# Tuning a nanobody against a Rad60/SUMO-like domain protein

The surface this nanobody covers is a patch of beta strands and neighbouring loops on a Rad60/SUMO-like domain containing protein. It is largely polar, with a glutamate and a tyrosine on the strands and a loop in which two aspartates flank a glycine. All the structures here are predicted, and every binding outcome is computed from them rather than measured.

Target sequence: MDSNSNKRKSMEVAPGDDNDQDDDDGIPTLGITVLSQGTATSETYFQIKINCPLFKLLKTFCRHQNVDYKTMQFLYNGKRIHPKQTPKSLNMKDGDQIDAISHIDGGGAF

Starting nanobody: EVQVVESGGGLVQPGGSLRLSCAASGFSFSGGKVVIGWYRQAPGNQHERVAIILPSDTTRYPDSVKGRFTISRDNAKNTGYLQMNSLKSEDTAVYYCAAIITSDDSRRYWGQGTQVTVSS

This is the structural model for those sequences.
């Protein structure tokens, strides 16, 4: 009888994913863009629950871009994002942007 | 083939107005989750987002253009717009439209850009 669903995937993030389809959860989502201006400019859009650690969004971004998370720096309003921060803890709004900066060139293999 | 083409740039005096258009072909705004963003790049600078409109019609602007720029879209015409009012010399840049198909994780479409020059 519990409306809590085994379908809840609150910590998973994907571009354009409808994680907010879990009506039993009630946790709001935000649309967030990640802008990368490395060797080629790219922009990716994510839906994320406000209590989801941004680390999950950033890992998903890196997987889609085929880059190593450790070579990237992510900024919100010019400040580095820490892995445990959430959209809620940063007071992010729908349509906010994260800047992705390559700290170490991914093409410069050791 | 999916393409995005910007138009409407030009030379304008400070305080003037321009309306940029972003025409998309090869996909439909009406059928999907499409995000439209406007970006600008001046020589020697990185791209700056100046407007975004989400599938929900939520819009966002940086402080540098808030109150002066307005993004909109007409899904039936597959076209986005950027109305730029009270233009300043620091708005001089190449303006790009980006369309993102939110159901396709690697598809982002940028146009070739349109030059906006604000000069007396």
């Amino acid at each position: 009888m519990d409306s809590n669903s085994n379908k809840r995937k609150s910590m998973e993030v994907a571009p354009g994913d409808d994680n907010d389809q879990d009506d039993d959860d009630g946790i709001p989502t935000l649309g967030i863009t990640v802008l990368s201006q490395g060797t080629a400019t790219s922009e990716t859009y994510f839906q994320i629950k406000i209590n989801c650690p941004l680390f999950k969004l950033l890992k998903t971004f890196c997987r889609h871009q085929n880059v190593d998370y450790k070579t990237m720096q992510f900024l919100y309003n010019g400040k580095r994002i820490h892995p445990k921060q959430t959209p809620k803890s940063l007071n992010m709004k729908d349509g906010d942007q994260i800047d992705a900066i390559s700290h170490i060139d991914g093409g410069g293999a050791f | 083939e999916v393409q995005v083409v910007e138009s409407g740039g030009g030379l304008v005096q400070p305080g003037g107005s321009l309306r940029l258009s972003c025409a998309a072909s090869g996909f439909s705004f009406s059928g999907g989750k499409v995000v439209i963003g406007w970006y600008r790049q001046a020589p020697g600078n990185q791209h700056e987002r100046v407007a975004i409109i989400l599938p929900s019609d939520t819009t966002r602007y940086p402080d540098s253009v808030k109150g002066r720029f307005t993004i909109s879209r007409d899904n039936a015409k597959n076209t986005g717009y950027l109305q730029m009012n009270s233009l300043k010399s620091e708005d001089t840049a190449v303006y790009y439209c980006a369309a993102i198909i939110t159901s396709d994780d690697s598809r982002r479409y940028w146009g070739q850009g349109t030059q906006v020059t604000v000069s007396s």

Residues are numbered sequentially along each chain, not by an antibody scheme. In the starting model, the nanobody's framework meets the strands: Y39 hydrogen-bonds to target E43, Q46 and H47 touch target Q37, R49 reaches target T33, G95 and Q97, and W110 rests on target T41. Of the binding loops, CDR1 touches target Y45, CDR2 covers the target's acidic D94 to D96 loop, and CDR3 lies along target T41 to Y45.

This design is the first lead. Each mutant is made from the current lead and compared with it, and every mutation is in the nanobody.

Mutant 1. Will L to R at position 54 and R to K at position 108 let the binder engage the target more strongly? Result: No, it is predicted to engage less strongly. In the lead, L54 of CDR2 lies against target D94 and G95, while R108 of CDR3 hydrogen-bonds to the backbone of target T41 and touches its neighbours S42 and E43. Arginine might seem a natural partner for an acidic loop, but the mutant has no reliable pose to show such a pairing. Neither mutation is kept.

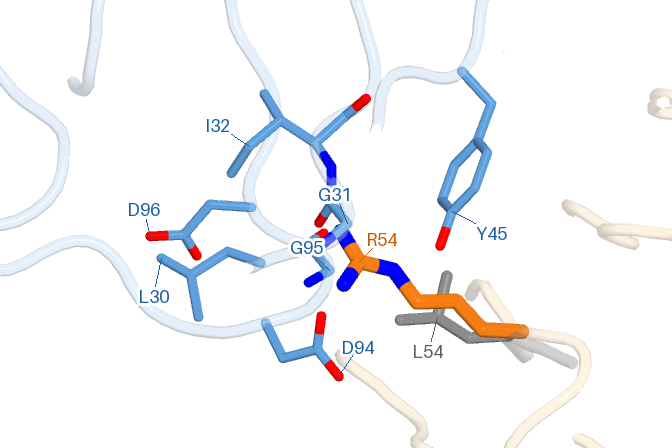
L to R at position 54, overlaid on the lead's pose near target D94, G95 and D96, with the old side chain gray, the new one orange and target residues blue. Dashes in these pictures mark polar contacts in a single prediction; the discussion ignores those that don't recur across predictions.

Mutant 2. Do R to Y at position 60, I to L at position 100 and D to R at position 105 improve complementarity at the interface? Result: No, predicted binding worsens. The lead's R60 forms a salt bridge with target D96, its I100 sits on target E43 and Y45, and its D105 touches target H64. Tyrosine cannot supply that salt bridge, but with an uncertain pose and three mutations, the cause stays open.

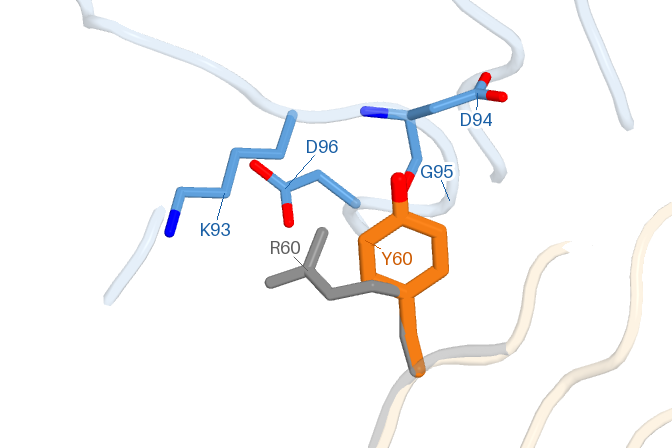
R to Y at position 60, overlaid on the lead's pose beside target K93 to D96.

Mutant 3. With V to L at position 35 and I to S at position 52, which way does binding move? Result: Downward, as modelled binding deteriorates. Binder V35 in CDR1 rests against target Y45, and binder I52 only grazes target T33, E43 and G95. Leucine may crowd the tyrosine, or serine may leave a gap, though the mutant cannot be placed well enough to tell.

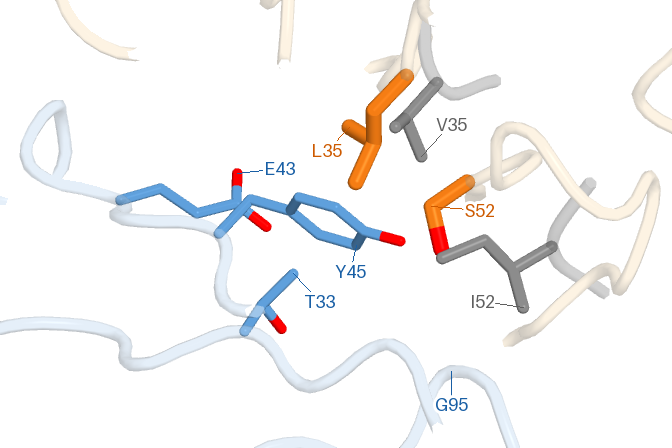
V to L at position 35 and I to S at position 52, with target T33, E43, Y45 and G95.

Mutant 4. Will L to H at position 54 and T to Y at position 102 strengthen the binder's hold? Result: No, the predicted hold is weaker. The lead's T102 lies against target Y45 and shares a backbone hydrogen bond with target G16. A tyrosine here could in principle stack on the target's ring, but it arrives alongside a more polar residue at the acidic loop, and no dependable pose emerges.

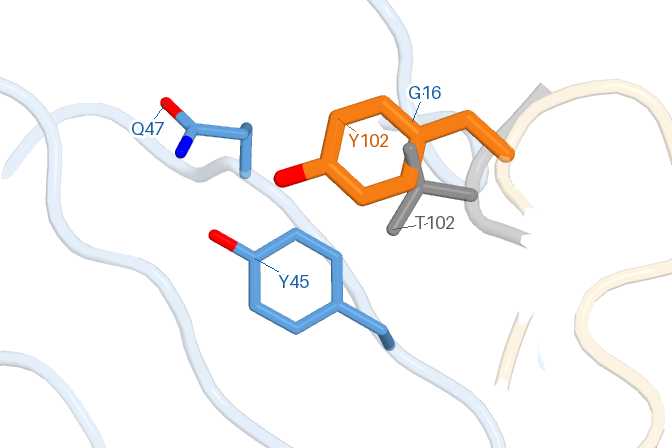
T to Y at position 102, overlaid on the lead's pose near target G16, Y45 and Q47.

Mutant 5. Do L to S at position 54, P to Y at position 55 and T to Y at position 58 improve the fit? Result: No, computed binding worsens. In the lead, P55 just brushes target Y45, and T58 does the same with target D94. The mutant's contacts are uncertain, but losing leucine's packing or proline's rigidity could outweigh anything the new rings offer.

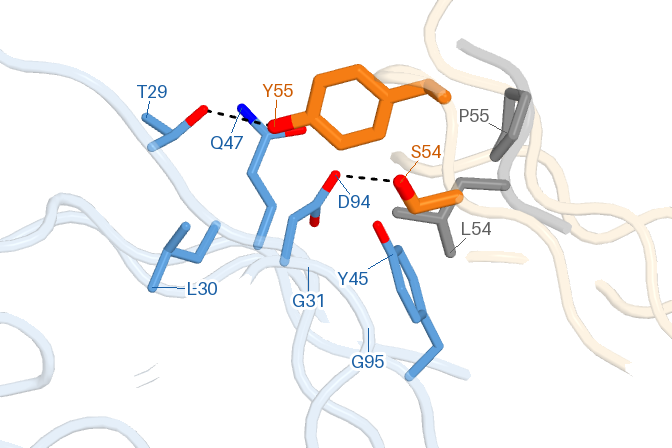
L to S at position 54 and P to Y at position 55, with target Y45, D94 and G95.

Mutant 6. For V to S at position 35 with I to W at position 100, what is the direction of any change? Result: Downward, with weaker binding expected. The lead's V35 and I100 both present branched, nonpolar side chains to target Y45. Shrinking one and greatly enlarging the other plausibly spoils that fit, although there is no trustworthy pose to confirm it.

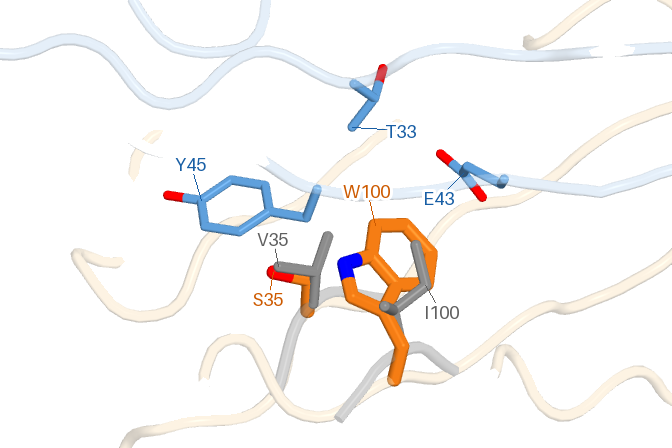
I to W at position 100 and V to S at position 35, overlaid on the lead's pose near target T33, E43 and Y45.

Mutant 7. Will T to R at position 58 and T to F at position 102 make the binder engage more strongly? Result: No, less strongly, according to the prediction. The arginine replaces a threonine at the edge of target D94, and the phenylalanine replaces one resting on target Y45. Charge pairing and ring stacking are both conceivable, but the model settles on no clear arrangement, leaving the loss unexplained.

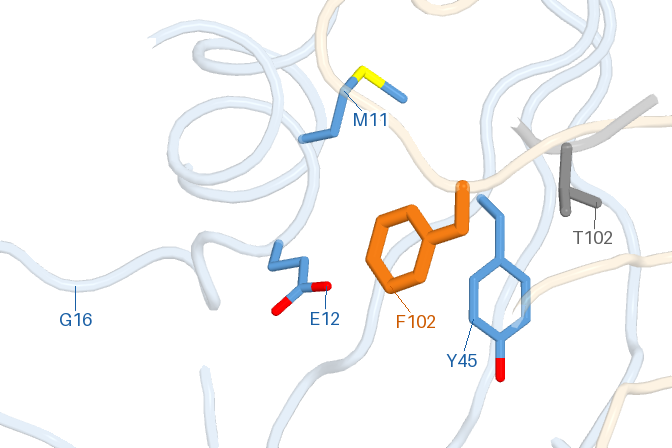
T to F at position 102, with target M11, E12, G16 and Y45.

Mutant 8. Do L to H at position 54, R to K at position 60 and T to L at position 102 improve complementarity? Result: No, modelled binding worsens. The lead's R60 reaches both the backbone of target D94 and the side chain of target D96. Lysine keeps the charge but lacks arginine's broad hydrogen-bonding head. With the pose unresolved, altered packing at binder positions 54 and 102 could equally be responsible.

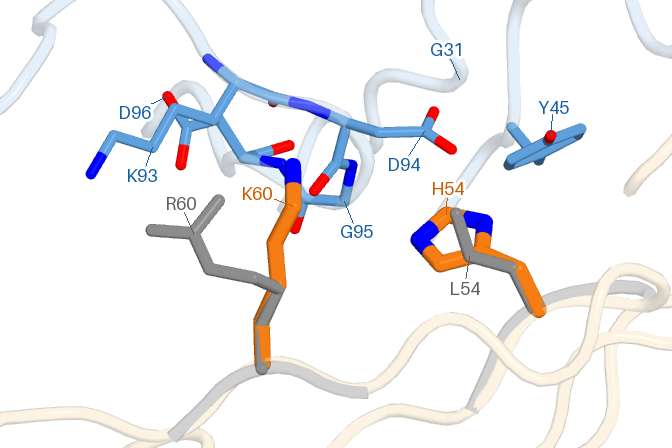
R to K at position 60 and L to H at position 54, overlaid on the lead's pose beside target K93 to D96.

Mutant 9. Which way does binding go with T to R at position 58, I to W at position 100 and R to Q at position 108? Result: Downward, as predicted binding deteriorates. The lead's I100 and R108 both touch target E43, so this mutant alters that strand contact from two positions. Tryptophan may be too bulky there, but the new contacts cannot be read with confidence. The starting design remains the current lead.

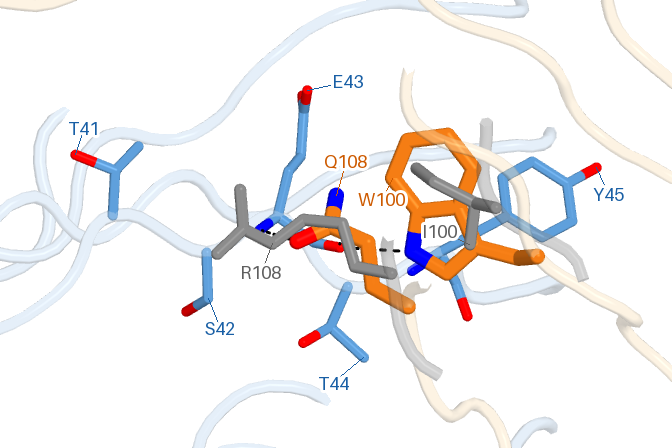
R to Q at position 108 and I to W at position 100, along target T41 to Y45.

Mutant 10. Will T to G at position 102 and R to Q at position 108 let the binder engage more strongly? Result: Yes, far more strongly in the prediction. Where binder R108 bonds to the backbone of target T41, the glutamine hydrogen-bonds to target S42 and the backbone of target E43. Its shorter, neutral amide may suit this strand better. Binder G102 loses the bond to target G16 and only skims target Y45. As the pose shifts, binder R49 trades a hydrogen bond with target G95 for one with target Q97, and binder L54 and P55 gain contact with target G31 and Y45, respectively. Neither mutation is tested alone, and both enter the current lead.

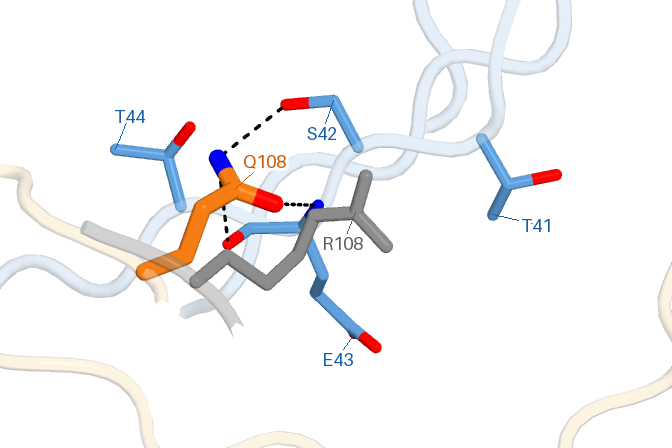
R to Q at position 108, with target T41, S42, E43 and T44.

Mutant 11. Do R to N at position 60, G to T at position 102 and D to P at position 105 improve complementarity? Result: Yes, predicted binding improves. Binder N60 keeps the contacts with target G95 and the D94 backbone, and replaces the salt bridge to target D96 with a hydrogen bond, suggesting that this acidic loop needs no positive partner here. The restored T102 settles on target Y45, and binder P105 lightly touches target E12, where the lead's aspartate has no lasting contact. The pose shifts again: binder R49 regains its bond to target G95 and binder W110 reaches target S42, while some CDR2 contacts go. The three mutations carry forward together as the current lead.

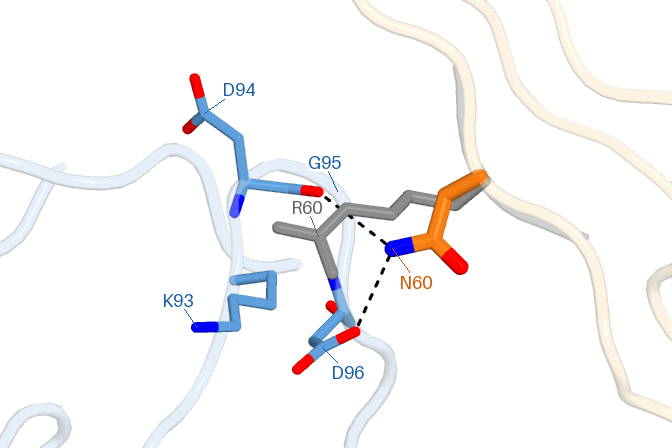
R to N at position 60 beside target K93 to D96, with the previous binder overlaid on the new pose.

Mutant 12. For N to R at position 60, I to W at position 100 and R to Q at position 107, which way does binding change? Result: Sharply downward, with much weaker binding expected. The lead's N60 bonds to the acidic loop, its I100 rests on target E43, and its R107 has no stable partner. No reliable pose remains. Since earlier leads accommodate arginine at position 60, the tryptophan is a reasonable but unproven suspect.

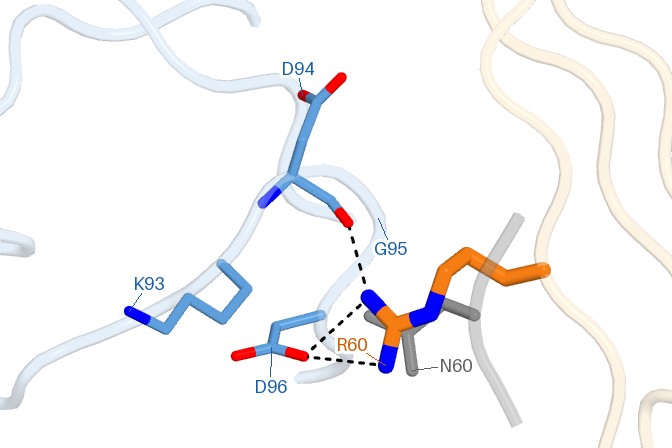
N to R at position 60, with target K93, D94, G95 and D96.

Mutant 13. Will L to R at position 54, I to K at position 100 and T to V at position 102 tighten binding? Result: No, computed binding is far weaker. Positive charges replace the nonpolar side chains lying on target D94, G95 and E43, and valine removes a hydroxyl near target Y45. The mutant cannot be placed with confidence, but one reading is that these acidic spots favor close packing over opposite charge.

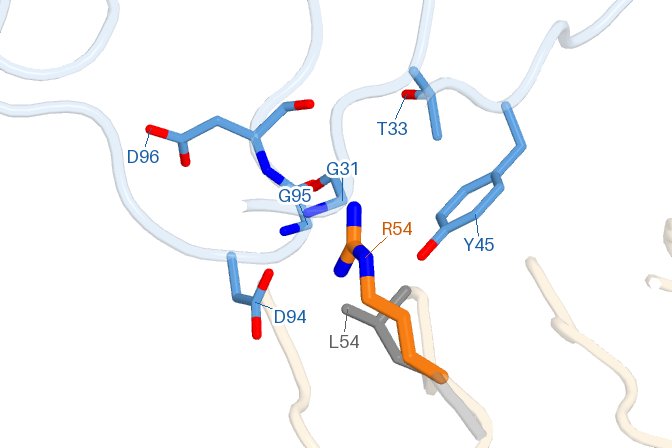
L to R at position 54, overlaid on the lead's pose near target D94, G95 and D96.

Mutant 14. Do N to R at position 60 and Q to L at position 108 make a better match for the target? Result: No, predicted binding worsens greatly. Binder R60 recovers its salt bridge with target D96. Binder L108 still touches target S42, but its nonpolar side chain cannot hydrogen-bond to the backbone of target E43. Elsewhere, CDR2 gains contacts while binder Y39, R49 and W110 lose some. The missing strand bond may matter, though its effect is not separated from that of the arginine.

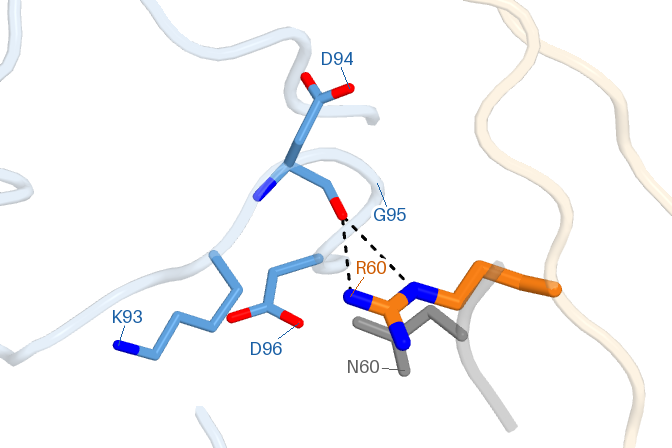
N to R at position 60, facing the target's K93 to D96 loop.

Mutant 15. In which direction do S to W at position 106 and R to Y at position 107 move binding? Result: Steeply downward in the prediction. Neither position makes a lasting target contact in the lead. The mutant adopts a different pose, with its W106 against target Q73, L75 and R80 and its Y107 still unengaged. The large ring may be drawing the binder toward a less favorable arrangement.

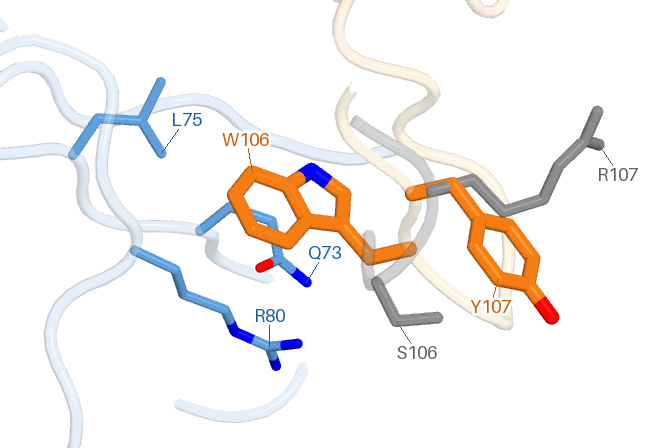
S to W at position 106 and R to Y at position 107, with target Q73, L75 and R80 and the previous binder overlaid on the new pose.

Mutant 16. Will D to F at position 104 and Q to S at position 108 let the binder engage more strongly? Result: No, it is predicted to engage about as strongly. In a shifted pose, binder F104 meets target H64, whereas the aspartate has no steady partner. Binder S108 preserves the hydrogen bond to the backbone of target E43. A small polar residue may therefore suffice, although the phenylalanine could be offsetting a loss. The current lead stays.

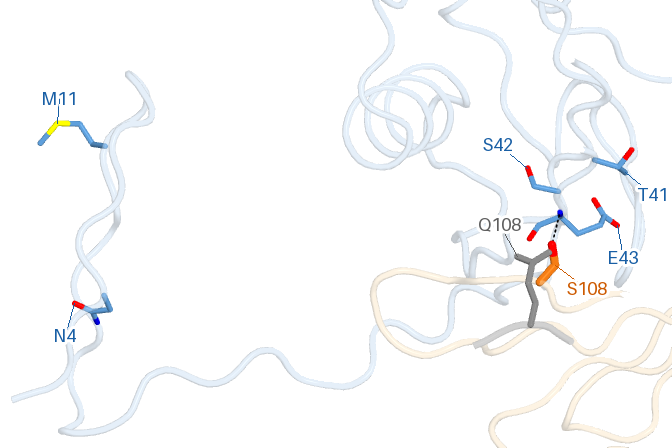
Q to S at position 108, with target T41, S42 and E43.

Mutant 17. Do I to L at position 52, N to T at position 60 and I to L at position 100 improve complementarity? Result: No, modelled binding worsens. Binder L52 makes firmer contact with target G95, and binder L100 still lies on target E43. Binder T60 keeps touching target G95 but loses the hydrogen bonds to target D94 and D96. That loss is a plausible cause, and the mutations are dropped.

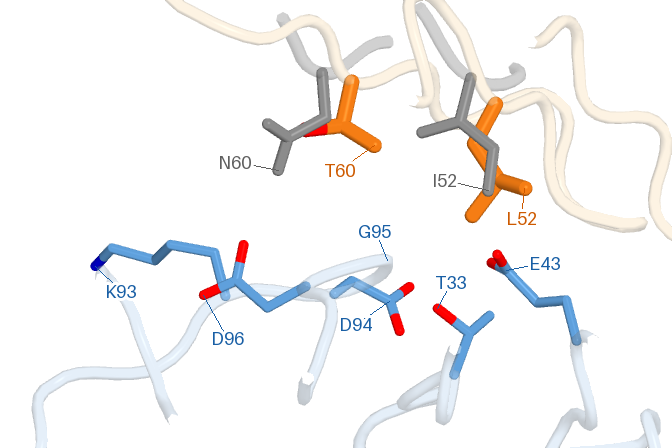
N to T at position 60 and I to L at position 52, with target D94, G95 and D96.

The best design overall is mutant 11, which has a confidently modelled interface and is predicted to bind far better than the start. It carries R to N at position 60, D to P at position 105 and R to Q at position 108, with position 102 back to threonine.

Final nanobody: EVQVVESGGGLVQPGGSLRLSCAASGFSFSGGKVVIGWYRQAPGNQHERVAIILPSDTTNYPDSVKGRFTISRDNAKNTGYLQMNSLKSEDTAVYYCAAIITSDPSRQYWGQGTQVTVSS

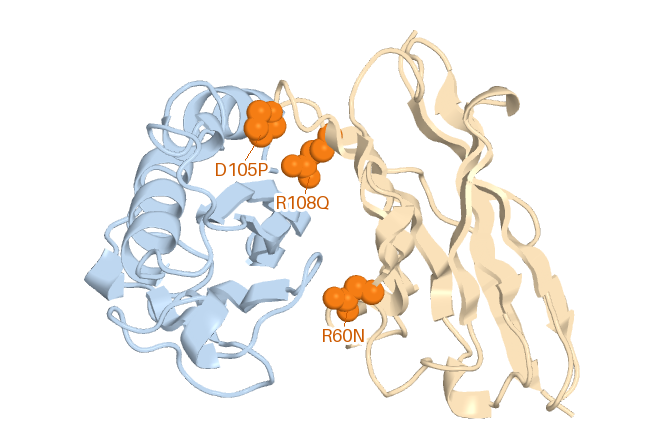
The whole final complex, with the target pale blue, the binder pale orange and the side chains that differ from the start as orange spheres.

For this target, the predictions favor neutral hydrogen-bonding side chains at two binder positions. Asparagine at 60 reaches target D96 and the backbone of target D94, while glutamine at 108, or perhaps serine, bonds to the backbone of target E43. Around them, modestly sized side chains supply the packing: binder V35 and T102 on target Y45, binder L54 on target D94 and G95, and binder I100 on target E43. The framework's Y39, Q46, H47, R49 and W110, never mutated here, carry much of the remaining interface, including a salt bridge from R49 to target E43. Binder P105 makes little contact, and its own contribution is unclear.

The predictions argue against adding positive charge merely because the surface is acidic, against bulky rings at positions 100, 102 and 106, and against giving up the hydrogen bonds at 60 and 108. Every mutant that replaces binder V35, L54 or I100 also fares worse. Because the mutations always come in combination, these are trends rather than single-residue effects, but together they favor compact packing and well-placed neutral hydrogen bonds.